User: The target is a DUF1934 domain-containing protein from Bacillaceae.

Target sequence: MSSRSAEQVPVKIRVSTHIYNGKTKDSIEWNGFGQYLEKDNGKYIKYEETAEEGTIKTIIKITENEGLILRSGAVKMRLSFIVNKKRNGSYESPYGTFLVETDTKRMSLELSRESLSAGNFDLLYDLKMQGKSNGTYHMTIDFKEETEQK

Starting nanobody, numbered sequentially: QVQLQESGGGLVQTGGSLRLSCKASGRLSDNYVVAWSRQAPGKQREFVASIMLFFDGPYYSGSVKGRFTVSRDNAKETVYLQMNDLKPEDSAVYYCAAGFILQAPSLVSLYQYWGRGTQVTVSS

The predicted pose of the binder on its target:
Amino acid sequence: MSSRSAEQVPVKIRVSTHIYNGKTKDSIEWNGFGQYLEKDNGKYIKYEETAEEGTIKTIIKITENEGLILRSGAVKMRLSFIVNKKRNGSYESPYGTFLVETDTKRMSLELSRESLSAGNFDLLYDLKMQGKSNGTYHMTIDFKEETEQK
Amino acid sequence: QVQLQESGGGLVQTGGSLRLSCKASGRLSDNYVVAWSRQAPGKQREFVASIMLFFDGPYYSGSVKGRFTVSRDNAKETVYLQMNDLKPEDSAVYYCAAGFILQAPSLVSLYQYWGRGTQVTVSS
């Protein structure tokens, strides 16, 4: 294992999303593996999901002033996050293509770089889809460096 | 909170038809996808069909496309799965599930609400 700023560091990932939709609160959790890297003032969390529709690659890109969730493959998505700003995005799925809008309330990334590469990405935003409110999303991503699997 | 209950399962001969219903106890937001999955003994749960409530847009797995139809009634509390030309391979417990539309339809592990299932048995 290397503690230097390598190209990509393998990590175990837990993605937890709470969705507040009027009177209800819903939760989604995903556990898996991916990569963490730092490049050109940006921090990236990358992972894949396999579905019957094909592979979905997810990249979370975090810079000083902006966060991006980019998905490609079986779904295509571009969500932009700037704290206290509304940002236009897109979501293309097997169901159709939708214009989306994020309204970001909070976004932070906390990292530890000592002997265990671990971090927490925390994102709170309102989402509109086709101009209609789609709820408030609280997404957290916990990741921890994993020893090489071979 | 949403509670889902399936009904309409039973025994049917090859080539026959069944109509499953999924009734929700709470109101389903248009932001949900309602999906059908199935699980045969000794096999993993697999995606069957789904409907995105925002546009009444259906999506089907390849194994059932052309034979099964997913729909909902105008009250938005019940989703149906019409199963035609049934085959012994369709025998399984069928589950109704609901989740948010930002998911790929076949990622059944990410749906938040699940019914208890209804048995479908197709005899040769």

Advisor: All structures and binding changes here are computed predictions, not laboratory measurements.

User: What happens on mutating the nanobody's methionine 52 to isoleucine and alanine 104 to phenylalanine?

Advisor: Met52 rests against target Tyr95 and Phe98, while Ala104 grazes target Ile56 and Val75. Predicted affinity falls. No reliable pose emerges, though phenylalanine may be too bulky here.

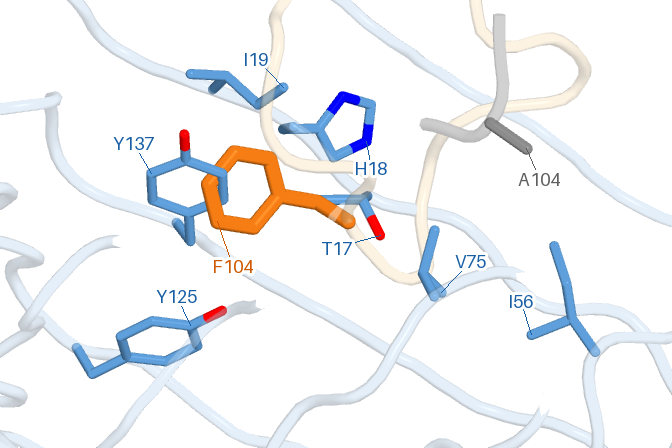
Alanine 104 to phenylalanine, overlaid on the earlier pose, with the old side chain gray, the new orange, and target residues including Ile19 and Val75 blue. Each close-up shows one of several predicted models, with close polar atoms joined by dashes; the text counts only contacts that most of the models share.

User: And phenylalanine 55 to glutamine, isoleucine 101 to glutamine and proline 105 to asparagine?

Advisor: The originals touch target Phe98, Met129 and Pro94, respectively. Predicted binding is greatly reduced. The pose is uncertain, plausibly because three nonpolar contacts turn polar together.

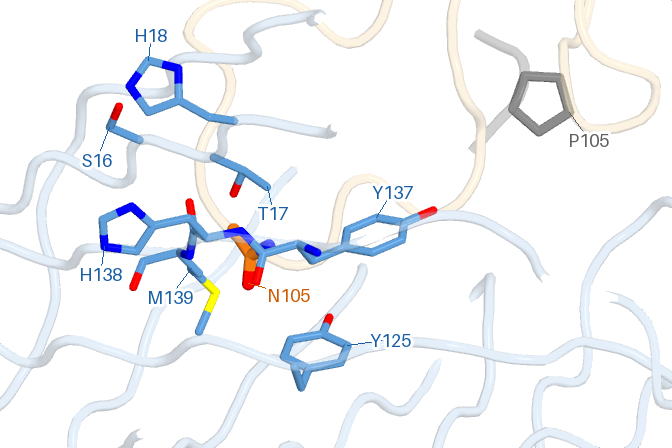
Proline 105 to asparagine, overlaid on the earlier pose, with target His18 and Tyr137.

User: What about serine 29 to threonine, tyrosine 32 to aspartate and leucine 102 to methionine?

Advisor: Ser29 and Tyr32 hydrogen-bond to target Asn21 and Asp26, respectively; Leu102 meets target Met77, Tyr91 and Tyr137. Predicted affinity is much lower, with no dependable pose. Target Asp26 may repel the new aspartate.

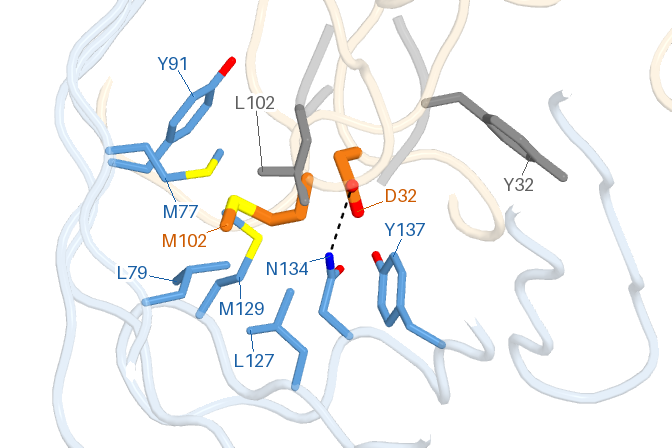
Leucine 102 to methionine and tyrosine 32 to aspartate, with target Met77 and Tyr91.

User: Valine 33 to threonine, leucine 102 to tyrosine and leucine 110 to phenylalanine?

Advisor: Val33 touches target Tyr95, Leu102 lies against target Met77, Tyr91 and Tyr137, and Leu110 brushes target Glu49. Predicted affinity rises sharply, making this variant the current lead. In a shifted pose, Thr33 keeps its contact, Tyr102 meets target Ile19 and Tyr137, and Phe110 covers target Glu49 through Ala51. The larger rings may bury more surface, though no mutation is isolated.

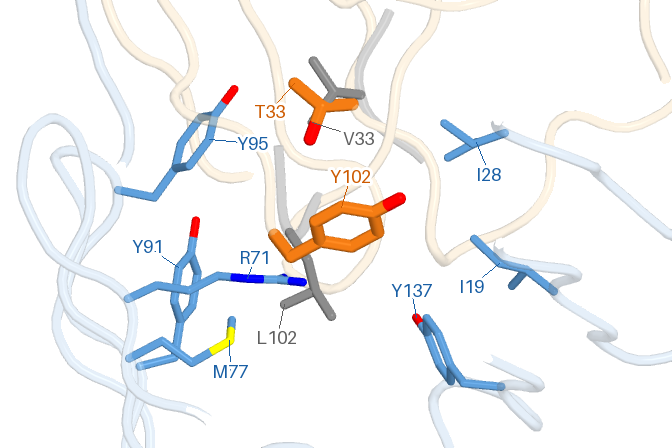
Leucine 102 to tyrosine and valine 33 to threonine, with target Ile19, Tyr95 and Tyr137.

User: From there, serine 50 to phenylalanine and serine 109 to isoleucine?

Advisor: These serines hydrogen-bond to target Tyr95 and Glu53, respectively. The calculation strongly disfavors the variant. Its placement is unclear, but neither new side chain can make those bonds.

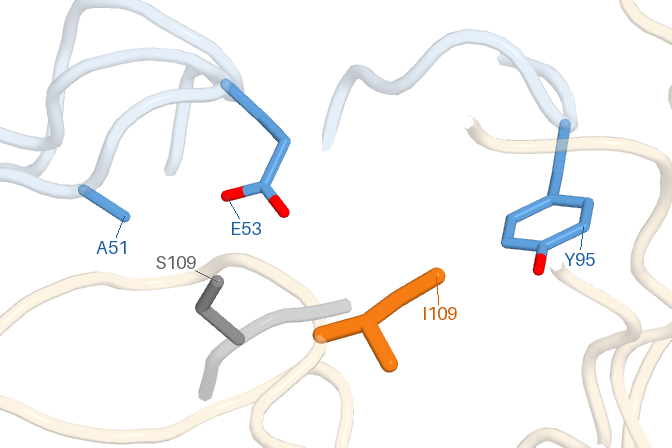
Serine 109 to isoleucine, overlaid on the earlier pose, with target Glu53 and Tyr95.

User: How about phenylalanine 54 to isoleucine, isoleucine 101 to glutamine and phenylalanine 110 to arginine?

Advisor: Phe54 and Ile101 both contact target Met129; Phe110 covers target Glu49 through Ala51. The predicted effect is strongly negative. Arg110 forms a salt bridge with target Glu49, but Gln101 loses a backbone hydrogen bond to target Tyr91, and packing against target Met129 loosens. Those losses probably outweigh the gain.

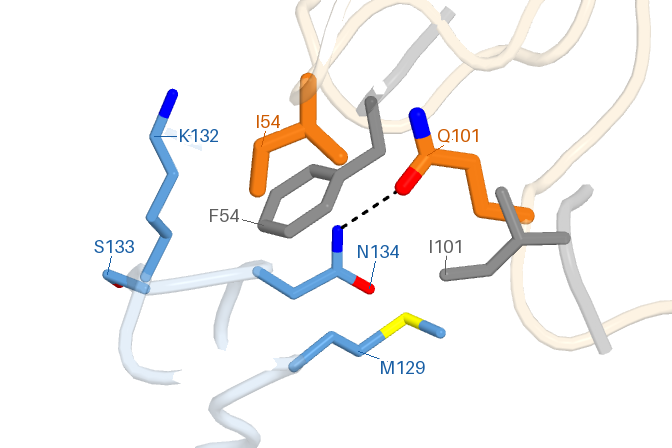
Phenylalanine 54 to isoleucine and isoleucine 101 to glutamine, with target Met129 and Lys132.

User: Tyrosine 102 to arginine and serine 109 to glycine?

Advisor: Tyr102 contacts target Ile19 and Tyr137, and Ser109 hydrogen-bonds to target Glu53. Predicted affinity falls steeply, leaving no trustworthy pose. A charge in that largely nonpolar patch may be costly, as may losing the serine hydroxyl.

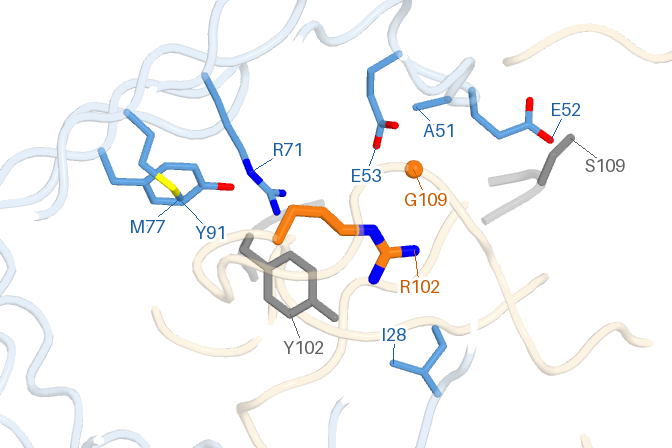
Tyrosine 102 to arginine and serine 109 to glycine, with target Glu53 and Met77.

User: Aspartate 30 to glutamate, glutamine 103 to valine and alanine 104 to asparagine?

Advisor: Asp30 and Gln103 hardly reach the target, while Ala104 sits against target Ala74. Predicted binding is much reduced. The pose is unresolved; polar asparagine may suit that nonpolar spot poorly.

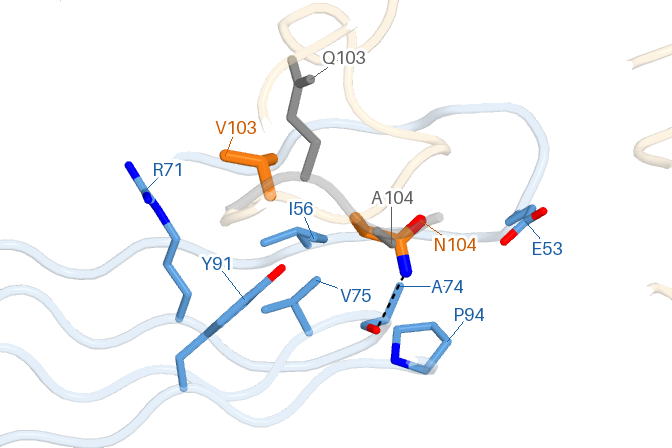
Alanine 104 to asparagine and glutamine 103 to valine, with target Ala74 and Val75.

User: What of phenylalanine 54 to leucine and leucine 107 to phenylalanine?

Advisor: Phe54 touches target Met129 and Lys132 through Asn134; Leu107 touches target Glu53, Gly54, Ile56 and Ala74. Predicted binding is improved, and this becomes the current lead. Leu54 retains target Met129 and Lys132, while Phe107 adds target Ala51 and Thr55. The ring's broader coverage may help, along with a new hydrogen bond from the binder's Val108 backbone to target Glu53.

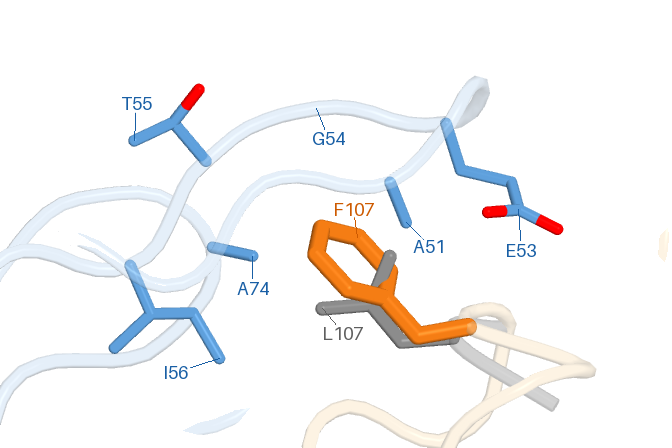
Leucine 107 to phenylalanine, with target Ala51, Thr55 and Ile56.

User: Tyrosine 59 to valine and phenylalanine 100 to arginine?

Advisor: Tyr59 lies against target Pro94 and Tyr95, and Phe100 against target Ile19, Asp26 and Ile28. Predicted affinity is far lower. The pose shifts and Arg100 forms a salt bridge with target Asp26, but the mutated positions lose target Pro94 and Ile28. New polar bonds apparently fail to replace aromatic packing.

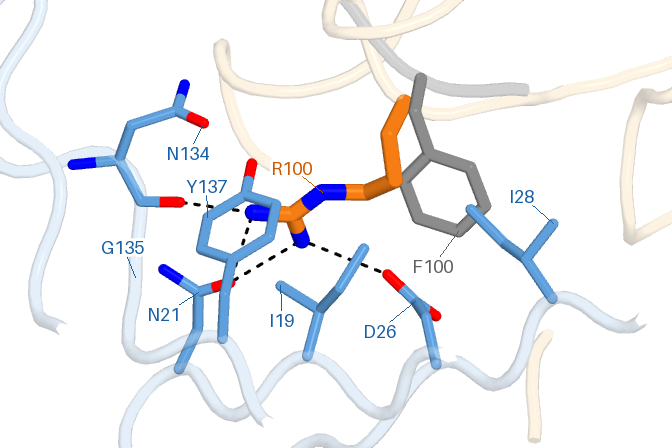
Phenylalanine 100 to arginine, with target Ile19, Asp26 and Ile28.

User: And threonine 33 to methionine with phenylalanine 100 to isoleucine?

Advisor: Thr33 touches target Tyr95, and Phe100 spans target Ile19, Asp26 and Ile28. This pair is heavily disfavored by the calculation, without a credible pose. Methionine might crowd its site, or isoleucine underfill the ring's space.

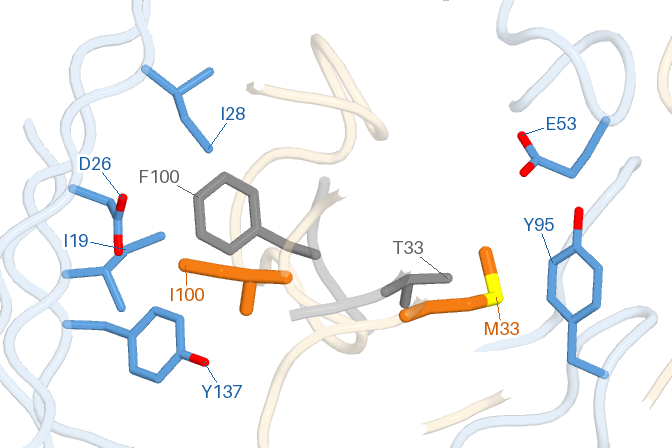
Phenylalanine 100 to isoleucine and threonine 33 to methionine, with target Ile19 and Tyr95.

User: Glutamine 103 to proline and phenylalanine 107 to leucine?

Advisor: Gln103 skims target Val75 and Tyr91; Phe107 covers the target around Gly54. Predicted affinity drops sharply, and the pose is uncertain. Leucine served in earlier leads, so proline distorting the binder's CDR3 loop may contribute.

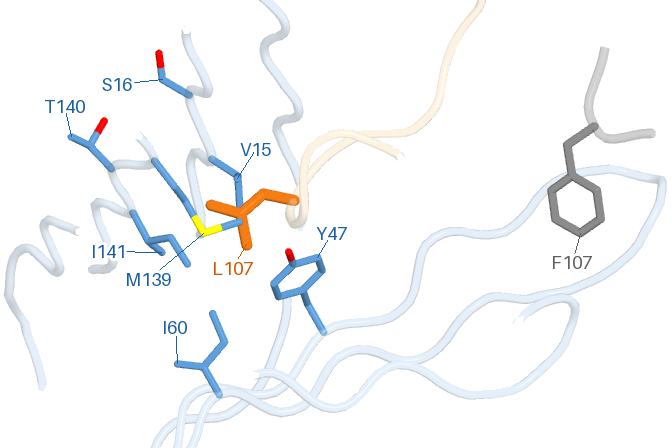
Phenylalanine 107 to leucine, overlaid on the earlier pose, with target Tyr47 and Met139.

User: Isoleucine 101 to valine, tyrosine 102 to tryptophan and phenylalanine 110 to isoleucine?

Advisor: Ile101 contacts target Tyr91 and Met129, Tyr102 target Ile19 and Tyr137, and Phe110 target Glu49 and Ala51. The predicted effect is very negative. The binder shifts: Val101 makes little contact, Trp102 meets target Tyr91, and Ile110 moves to target Ile28. Tryptophan may be too large for the original arrangement.

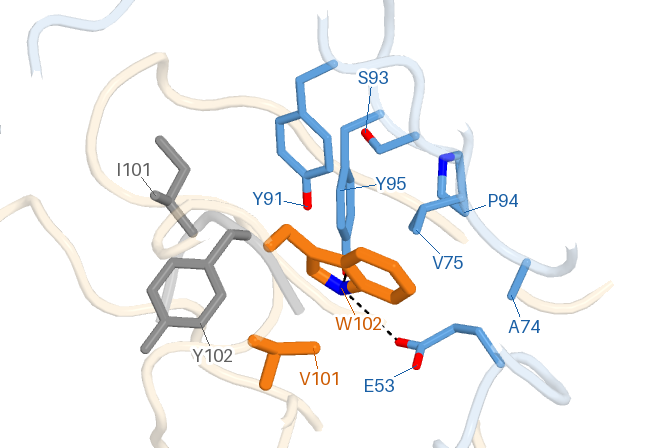
Tyrosine 102 to tryptophan and isoleucine 101 to valine, with target Glu53 and Tyr91.

User: Serine 50 to phenylalanine with methionine 52 to arginine?

Advisor: Ser50 hydrogen-bonds to target Tyr95, and Met52 touches that ring and target Phe98. Predicted binding is severely reduced. No pose is reliable, but added bulk and charge plausibly disrupt this aromatic patch.

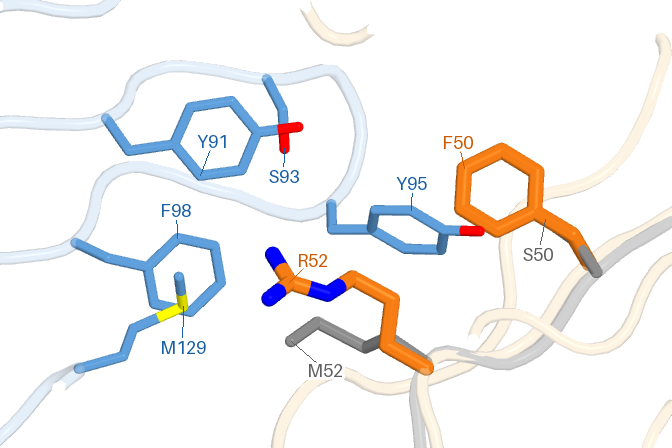
Methionine 52 to arginine and serine 50 to phenylalanine, overlaid on the earlier pose, with target Tyr95 and Phe98.

User: Serine 29 to isoleucine and threonine 33 to methionine?

Advisor: Ser29 hydrogen-bonds to target Asn21; Thr33 touches target Tyr95. Predicted affinity is much lower, with placement unresolved. Both variants carrying Met33 fare badly, hinting at limited room there.

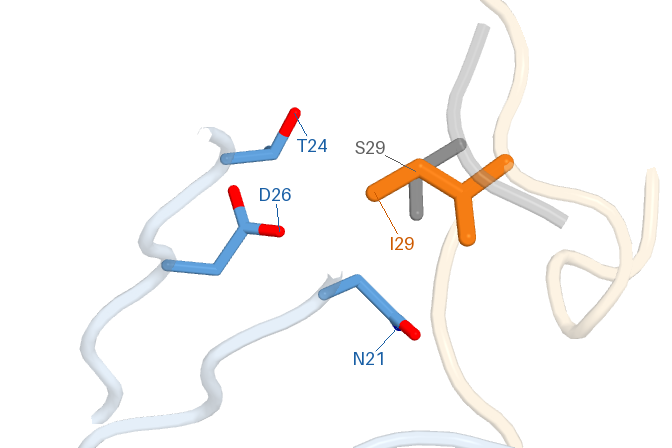
Serine 29 to isoleucine, with target Asn21 and Thr24.

User: Glycine 57 to leucine, tyrosine 102 to phenylalanine and alanine 104 to proline?

Advisor: Gly57 grazes target Tyr95, Tyr102 contacts target Ile19 and Tyr137, and Ala104 brushes target Ile56, Ala74 and Val75. Predicted affinity is higher, so this becomes the current lead. Pro104 settles against those three residues, Leu57 meets target Tyr95 and Phe98, and Phe102 nestles among target Met77, Tyr91, Leu127, Met129 and Tyr137. Fuller hydrophobic packing probably helps, though the contributions cannot be separated.

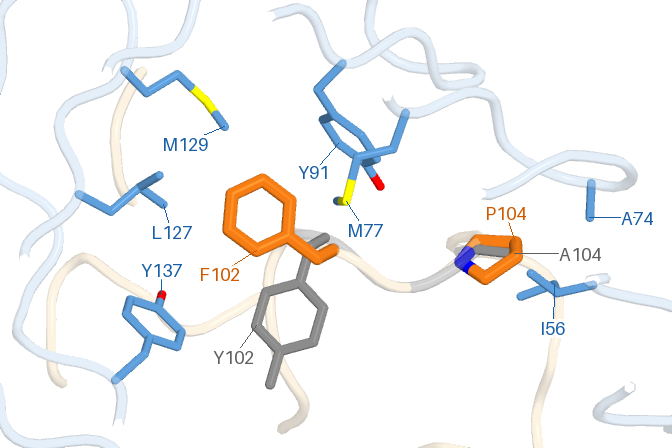
Tyrosine 102 to phenylalanine and alanine 104 to proline, with target Ile56, Met77 and Tyr137.

User: Serine 29 to glutamine and tyrosine 59 to proline?

Advisor: Ser29 hydrogen-bonds to target Asn21, and Tyr59 rests on target Pro94 and Tyr95. Predicted affinity falls. Gln29 bonds to target Thr24 instead, and Pro59 makes no lasting contact. The binder's Tyr60 takes over the ring's contacts, apparently without fully compensating.

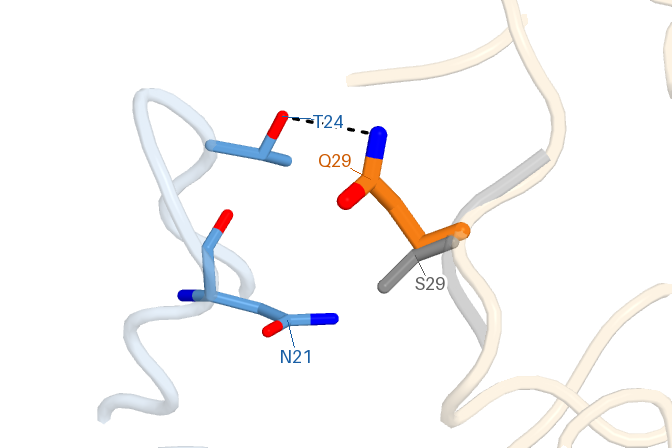
Serine 29 to glutamine, with target Asn21 and Thr24.

User: Which design is best overall?

Advisor: The lead carrying Thr33, Leu54, Leu57, Phe102, Pro104, Phe107 and Phe110, whose predicted affinity is far above the starting design's.

Its sequence: QVQLQESGGGLVQTGGSLRLSCKASGRLSDNYTVAWSRQAPGKQREFVASIMLLFDLPYYSGSVKGRFTVSRDNAKETVYLQMNDLKPEDSAVYYCAAGFIFQPPSFVSFYQYWGRGTQVTVSS

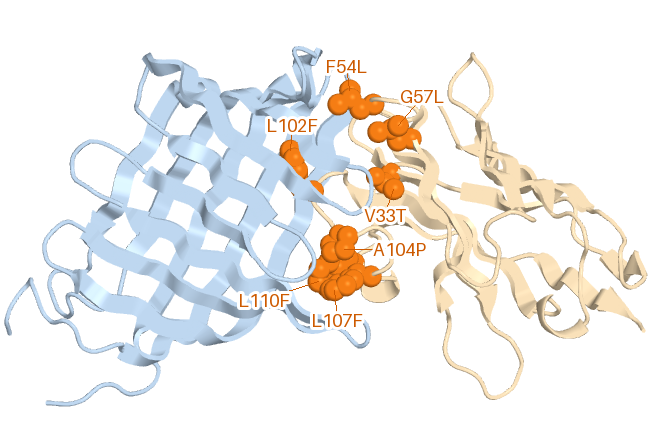
The final complex, with the target pale blue, the binder pale orange and mutated side chains as orange spheres.

User: What does this target want from a binder?

Advisor: The predictions favor a hydrophobic CDR3: Phe100 against target Ile19 and Ile28, Ile101 against target Met129, Phe102 among target Met77, Tyr91 and Tyr137, and compact Pro104 and broad Phe107 beside target Ala74. In CDR2, they favor nonpolar or aromatic side chains at 52, 54, 55, 57 and 59, covering target Tyr95, Phe98 and Met129. Hydrogen bonds complete the interface: Ser29 to target Asn21, Ser50 to target Tyr95, and Tyr32 and Tyr113 to target Asp26.

Because mutations come in groups, individual preferences remain inferences. Still, the predictions argue against polar or charged replacements at the hydrophobic contacts, even when a salt bridge forms, and against bulk at binder positions 33 and 50, tryptophan at 102, and losing the serines at 29 and 109.